# Reading a Nanobody's Grip on Methyltransferase-like Protein 9

Begin with the ground the binder has to cover. This face of methyltransferase-like protein 9 is a mixed surface: a helix carrying both acidic and basic residues, a loop with an exposed aromatic ring between basic neighbours, and a second basic helix running into another loop. Which side chains suit such a surface?

The target sequence: MFSDCCRLLGRGSMFVFSHRQFTQLLDVDHSWKADLLLDIGAGDGAVTEVMDRHFRSVHVTEISPIMRRVLAGKGYEVLDAHKWMEKKELYDVISCLNVLDRCDCPLALLENMKNSLKIGTGRLILAMVLPVKQYVESGK

The binder is a nanobody, numbered sequentially along the chain shown, so its numbers are not those of a standard antibody scheme.

The starting sequence: EVQLVESGGGLVQTGDSLRLSCAASGSTSSPYWMAWFRQAPGKQRELVARVQIGFDDQYADFAKVRFTISRDTAKQTVYLQMSSLRPEDTAVYYCAVLIEDGRYWGQGTQVTVSS

Backbone model:
Amino acid sequence: MFSDCCRLLGRGSMFVFSHRQFTQLLDVDHSWKADLLLDIGAGDGAVTEVMDRHFRSVHVTEISPIMRRVLAGKGYEVLDAHKWMEKKELYDVISCLNVLDRCDCPLALLENMKNSLKIGTGRLILAMVLPVKQYVESGK
Amino acid sequence: EVQLVESGGGLVQTGDSLRLSCAASGSTSSPYWMAWFRQAPGKQRELVARVQIGFDDQYADFAKVRFTISRDTAKQTVYLQMSSLRPEDTAVYYCAVLIEDGRYWGQGTQVTVSS
């Protein structure tokens, strides 16, 4: 199903942001509220915790069984990685941090995220790992 | 330093009611949310109920009918009223809060429901 096209993109640090960076990115303040967040590839939920105060409910996806238990223990609804996209036009915000540069079919993932966002108001947060080779190439 | 003080746990019989309390102290900011979680032996911790500023209260499916969360903003205290308790409600119940500098957890209070 997935191809190997994305495996060569990933090197370097996972993208992480602070609560202040989150609010700046969306151009909102600390009092801004919305109904639903989907955090794709949430890991242990550390970045998810940065965002959760703004949302009535938080949905997450994660492949690792251990991390799925950690996420559930934080009160997030852990969705099936193969079925979450069946929910159309649902999310106020979808975050996909450091997943696109590590997945087999990034265009399919983008299309699924687009279709799951609320029409007109839904926001998508994306991050990709920066190429490590750039600083090595300027090597001195 | 934020401290969470939980109380109200204990041993009760099937059908009984209990009221759990959790008071947050040491914080100068209002919590974004306060919540109850539980963890039964051998199971993962799960959300029971949460109160958030600006939202309706949130409940797990098992709690929607039998449990009620409420908040005393002046005392920075969250309560969980549990009714019609059943043996499967036996767990350690944890209080959690989110304030400006992060999420904090209480030590937990044991609720044991016997038949």

In the starting model, the binder's CDR2 residue F55 packs on the target's K33, F55 and R56. From CDR1, Y32 packs on the target's R53 and W33 hydrogen-bonds to D52. From CDR3, R103 forms salt bridges with the target's E49 and D52, while L98 and E100 meet R53. The binder's framework residues F37, Q44 and R45 reach the second helix.

All structures and effects here are worked out by computer from the modelled interface; none is measured in the laboratory. Where a variant carries two edits, its outcome belongs to the pair.

## CDR2 position 55, with CDR3 and CDR1 partners

Problem: My supervisor asked me to check this one, so help me: is the F55->D/R103->D version a better binder than the parent sequence?

Solution: No, it is predicted to be a much poorer one, and the parent sequence stays. F55 covers the target's K33, F55 and R56; R103 pairs with the acidic E49 and D52 and also touches K74 and Y76. The variant has no reliable modelled placement, so its new contacts cannot be read. A likely factor is charge: D103 would put a negative group near two others.

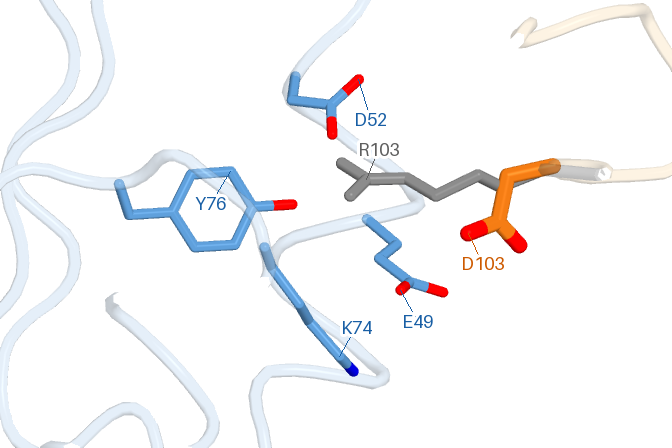
R103->D laid onto the earlier pose, with the old side chain in gray, the new one in orange and the target's E49, D52, K74 and Y76 in blue. In every panel, a dashed line is a polar contact in that particular model; the text follows the consensus of the predictions, so the two can differ.

Problem: Thinking about W33->E/F55->Q. Worth it?

Solution: Probably not; binding is predicted to fall sharply, and the parent sequence is kept. W33 hydrogen-bonds to the target's D52, and F55 packs on K33, F55 and R56. Again the model cannot settle on a pose. E33 would bring negative charge towards D52, and Q55 would give up an aromatic ring, so both changes plausibly hurt.

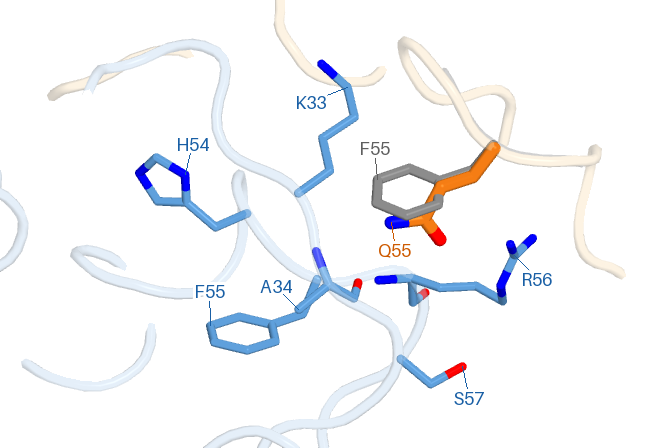
F55->Q laid onto the earlier pose, near the target's K33, A34, H54, F55, R56 and S57.

## CDR1 position 32 and the CDR2 turn

Problem: Can you tell me, please, whether binding gets worse or better with Y32->K/I53->E?

Solution: Much worse, most likely, so the parent sequence stands. Y32 packs on the target's R53, while I53 only grazes K33. The variant's contacts are too uncertain to interpret. One plausible reason is that K32 sets a positive charge against the positive R53.

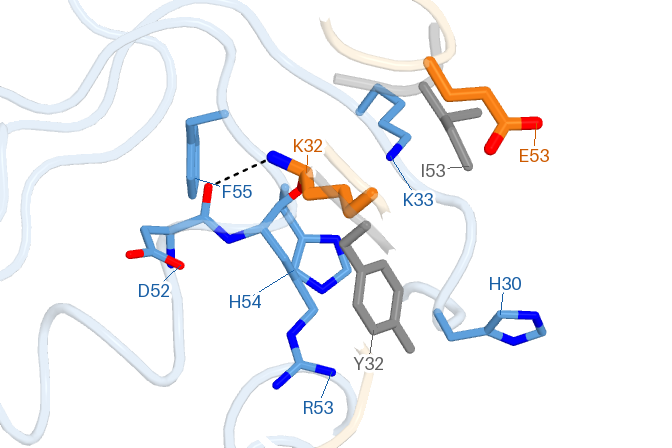
Y32->K and I53->E, near the target's H30, K33, D52, R53, H54 and F55.

Problem: Imagine a binder that differs from the parent sequence only by Y32->L/G54->T. How would its affinity compare?

Solution: Lower, by prediction, though not drastically; the parent sequence remains. L32 keeps only a marginal contact with the target's R53, where Y32 packed on it. T54 now packs on K33, and the binder's D56 gains a salt bridge with R56. Against that, W33 loses its hydrogen bond to D52, and Q52 loses its bond to the backbone of F55. The smaller, non-aromatic L32 probably covers R53 less well.

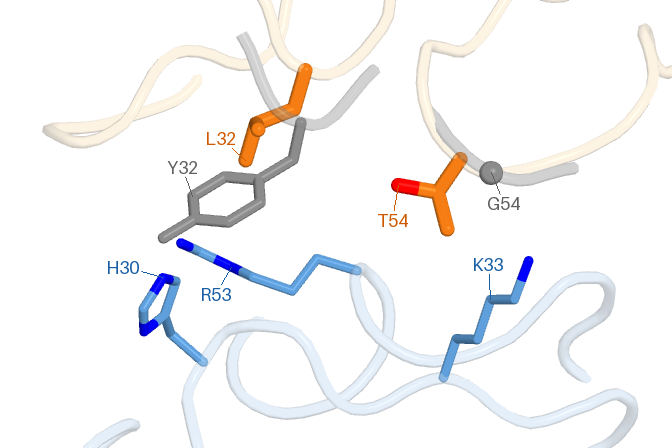
Y32->L and G54->T, near the target's H30, K33 and R53.

## CDR3 position 103 and the middle of CDR2

Problem: Does F55->M/R103->Y compromise recognition of the target?

Solution: Yes, severely, according to the prediction, and the parent sequence is retained. The edits replace the ring over the target's K33, F55 and R56, and the arginine paired with E49 and D52. No dependable pose emerges. M55 is nonpolar but not aromatic, which hints that greasiness alone may not replace the ring; Y103 cannot supply arginine's positive charge.

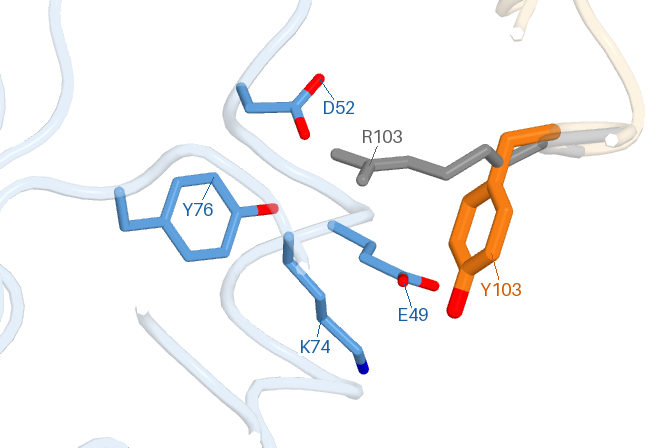
R103->Y laid onto the earlier pose, near the target's E49, D52, K74 and Y76.

Problem: Does the Q52->I/D56->W variant retain less affinity than the parent sequence?

Solution: Yes, far less is expected, so the parent sequence goes forward unchanged. The side chain of Q52 hydrogen-bonds to the backbone of the target's F55; D56 makes only slight contact with R56. The new arrangement cannot be modelled with confidence, but I52 has no polar side-chain group with which to replace that bond.

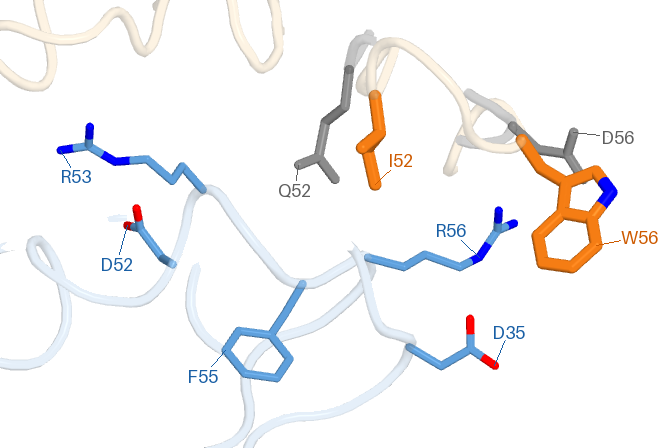
Q52->I and D56->W, near the target's D35, D52, R53, F55 and R56.

Problem: Back to my supervisor's question: is I53->T/R103->M a better binder than the parent sequence?

Solution: Yes, much better by prediction, and both edits are carried forward. M103 gives up R103's salt bridges with the target's E49 and D52. In exchange, it packs on E49, K74 and Y76, and its backbone hydrogen-bonds to E49. T53 still only grazes K33. Elsewhere, Y32 gains a hydrogen bond to R53, L98 packs on D52 and W105 packs on K74, while Q44 loses its packing on R69. Perhaps a long, uncharged side chain settles here more easily than arginine, which must keep its charge satisfied.

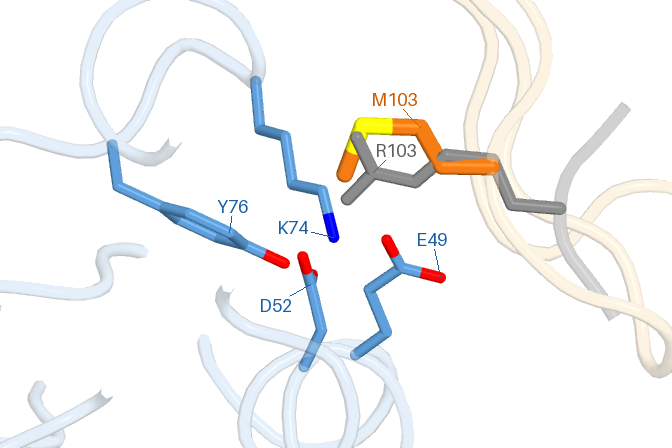
R103->M, near the target's E49, D52, K74 and Y76.

## CDR3 position 98 and the CDR2 tip

Problem: Thinking about T53->L/L98->Y, now on the updated parent sequence. Worth it?

Solution: Probably not; a large loss of binding is predicted, and the parent sequence stays. Y98 gains hydrogen bonds to the target's R53 and the backbone of E49, and L53 gains a backbone bond to K33. Yet Y98 no longer packs on D52, M103 loses its backbone bond to E49, E100 loses its salt bridge with R53, and W105 comes off K74. The bulk of Y98 may disturb its neighbours.

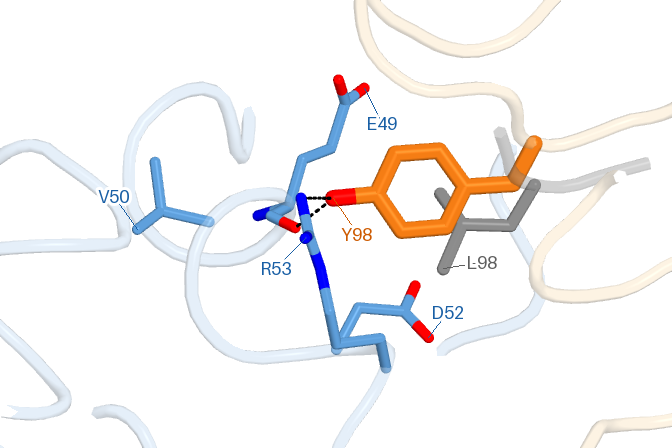
L98->Y, near the target's E49, V50, D52 and R53.

Problem: Can you tell me whether G54->L/F55->L makes binding worse or better?

Solution: Much worse, most likely; the parent sequence is unchanged. G54 hardly meets the target's K33, but F55 packs on K33, H54, F55 and R56. The variant's pose is unresolved. L55 is nonpolar yet lacks an aromatic face, a plausible weakness at this spot.

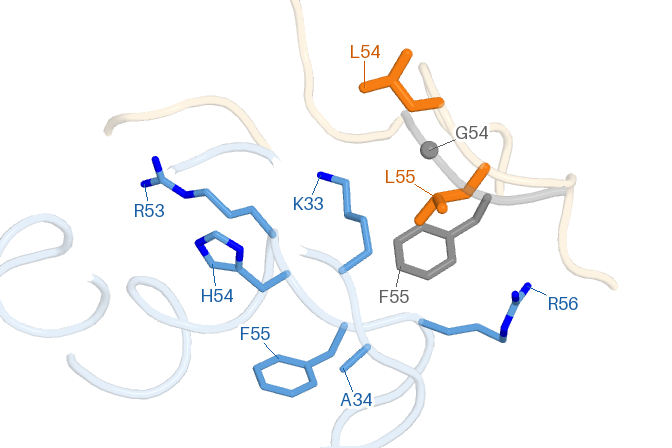
G54->L and F55->L laid onto the earlier pose, near the target's K33, A34, R53, H54, F55 and R56.

Problem: Imagine changing only T28->S/L98->N. How would affinity compare?

Solution: Higher, by prediction, a clear gain; both edits join the parent sequence. Residue 28 has no lasting target contact before or after. N98 swaps L98's packing on D52 for hydrogen bonds to the target's D52, R53 and the backbone of E49, still packing on R53. W33 now packs on D52, and E100 trades its salt bridge with R53 for a backbone hydrogen bond to it. A small polar side chain seems to suit this charged patch.

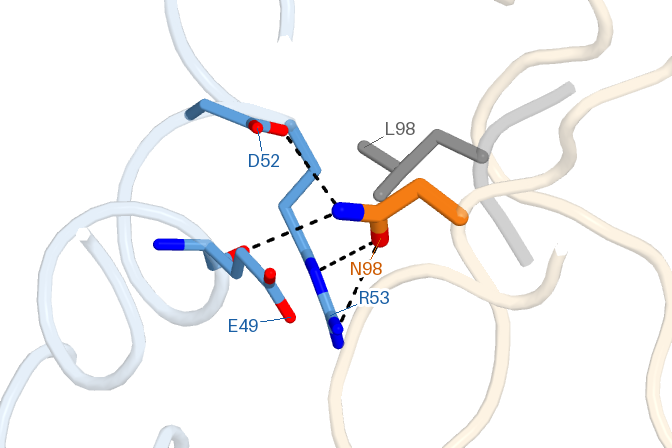
L98->N, near the target's E49, D52 and R53.

Problem: Does N98->H/M103->N compromise recognition?

Solution: Yes, badly, the model predicts, and the parent sequence is kept. H98 still bonds to the target's D52 and R53 but loses the backbone of E49. N103 packs only on E49, dropping K74, Y76 and the backbone bond to E49; W105 also leaves K74. The shorter, polar N103 probably covers less than methionine.

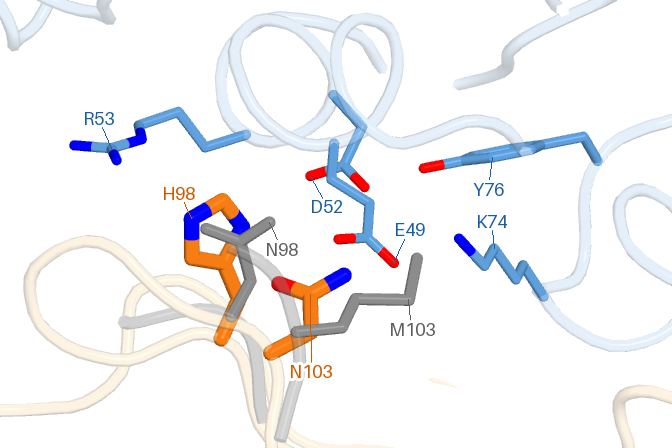
N98->H and M103->N, near the target's E49, D52, R53, K74 and Y76.

## CDR1 facing the target's R53

Problem: Does Y32->V/G54->S retain less affinity than the parent sequence?

Solution: Yes, it is expected to retain less, so the parent sequence holds. V32 still packs on the target's R53 but has no polar group to replace Y32's hydrogen bond. S54 gains a backbone bond to K33, yet Q52 loses its bonds to the backbone of R53 and F55, and N98 no longer packs on R53.

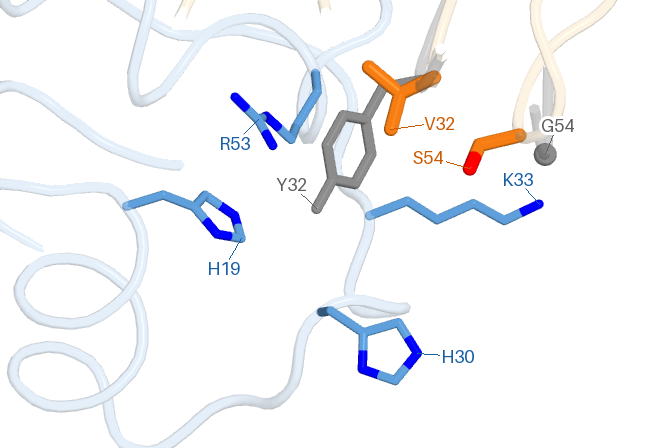
Y32->V and G54->S, near the target's H19, H30, K33 and R53.

Problem: My supervisor's question again: is Y32->D/D56->Q the better binder?

Solution: No, the two are predicted to be on par, and the parent sequence stays. D32 packs on the target's R53, forms a salt bridge with it and hydrogen-bonds to H30. Q56 loses a slight contact with R56; N98 loses packing on R53, and M103 loses Y76. Opposite charge probably compensates for the missing ring.

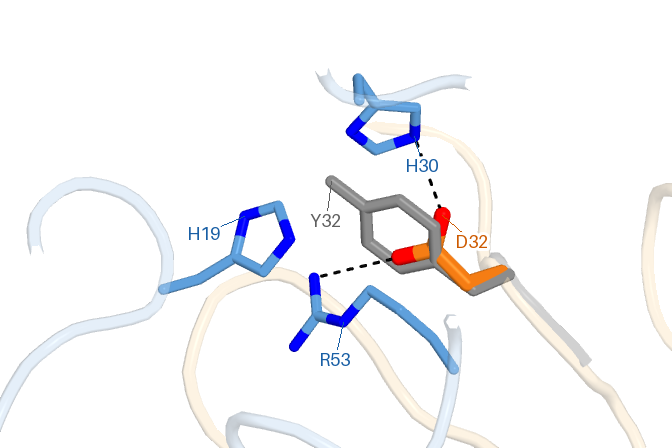
Y32->D, near the target's H19, H30 and R53.

Problem: Thinking about S30->E/N98->L. Worth it?

Solution: Probably not; binding is predicted to fall, and the parent sequence remains. Residue 30 has no steady contact either way. L98 packs on the target's D52 and R53 but cannot make N98's side-chain hydrogen bonds. E100 regains its salt bridge with R53, while F37 loses K74 and Q44 loses its contacts with R69 and A72.

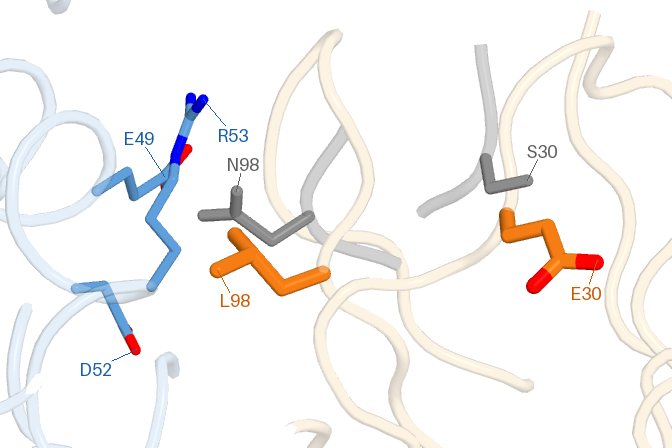
S30->E and N98->L, near the target's E49, D52 and R53.

Problem: Does binding get worse or better with Y32->R/Q52->I?

Solution: Much worse, most likely; nothing is carried forward. R32 packs on the target's R53 and bonds to the backbone of H30, but places like charges together. I52 loses Q52's bonds to the backbone of R53 and F55, and W105 loses K74.

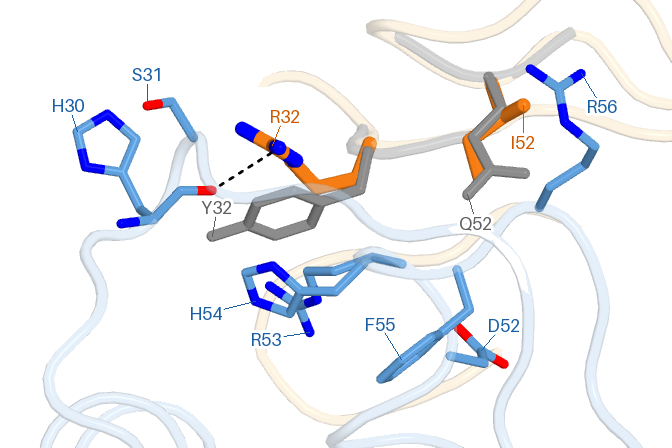
Y32->R and Q52->I, near the target's H30, S31, D52, R53, H54, F55 and R56.

## The CDR2 tip over the target's aromatic loop

Problem: Imagine only F55->L/N98->D. How would affinity compare?

Solution: Far lower, by prediction, so the parent sequence stays. F55's broad packing and N98's hydrogen bonds are both at stake, and no clear pose replaces them. D98 would add negative charge near the target's E49 and D52, a likely penalty.

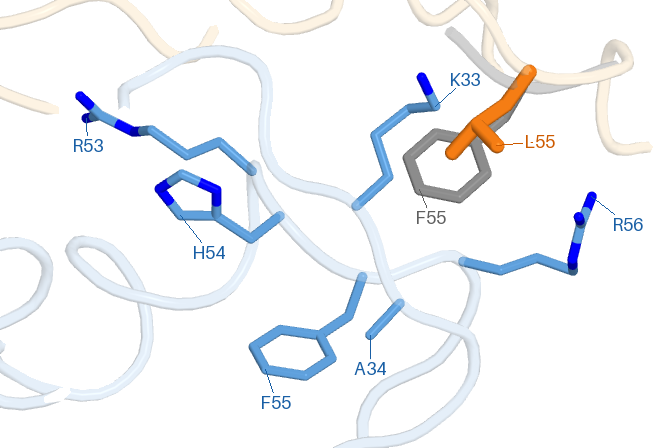
F55->L laid onto the earlier pose, near the target's K33, A34, R53, H54, F55 and R56.

Problem: Does G54->Y/F55->Q compromise recognition?

Solution: Yes, strongly, the prediction says, and the parent sequence stands. Q55 removes the ring that packs on the target's K33, H54, F55 and R56. Y54 offers a ring one position earlier, but without a trustworthy pose nobody can say where it goes.

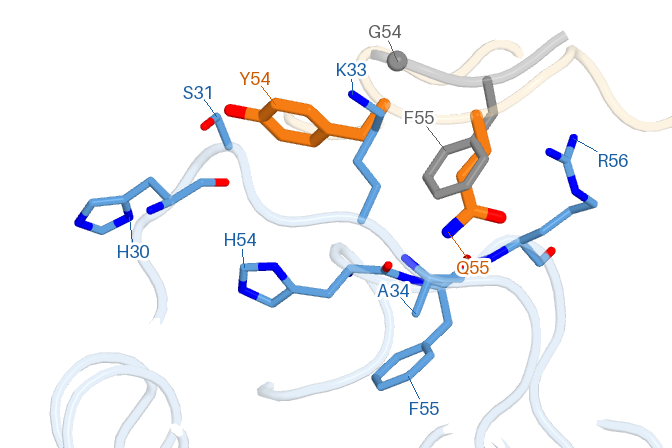
G54->Y and F55->Q laid onto the earlier pose, near the target's H30, S31, K33, A34, H54, F55 and R56.

The best design is therefore the start plus T28->S, I53->T, L98->N and R103->M, predicted to bind far better than the start.

The final sequence: EVQLVESGGGLVQTGDSLRLSCAASGSSSSPYWMAWFRQAPGKQRELVARVQTGFDDQYADFAKVRFTISRDTAKQTVYLQMSSLRPEDTAVYYCAVNIEDGMYWGQGTQVTVSS

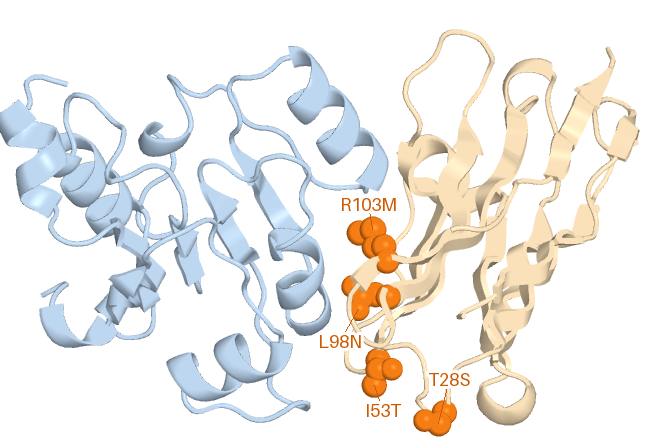
The whole final complex, with the target in pale blue, the binder in pale orange and the side chains that differ from the start as orange spheres.

## What this target wants from a binder

The predictions favor an aromatic residue at binder position 55, over the target's K33, H54, F55 and R56. Aspartate, glutamine, methionine and leucine there all belong to variants that fare far worse, though always with a second edit.

At 98, they favor asparagine, small and polar, beside the target's E49, D52 and R53. Leucine, tyrosine, histidine and aspartate all appear in weaker variants. At 103, they favor methionine, which reaches E49, K74 and Y76; aspartate, tyrosine and asparagine come with large losses.

At 32, facing the target's R53, keep tyrosine or consider aspartate. Avoid lysine and arginine, and expect less from leucine or valine. At 52, keep glutamine for its bonds to the target's backbone; both variants with isoleucine fare far worse. W33 also looks worth keeping, though its only replacement, glutamate, came with a change at 55.

F37, Q44, R45 and W105 support the contact with the second helix, but were never changed, so their importance is inferred from contacts alone. The broader lesson is to match each patch: a ring over the aromatic loop, a small polar group among the mixed charges, a long nonpolar chain beside K74 and Y76, and no positive charge against R53. An added contact, as at position 54, does not by itself promise a better binder.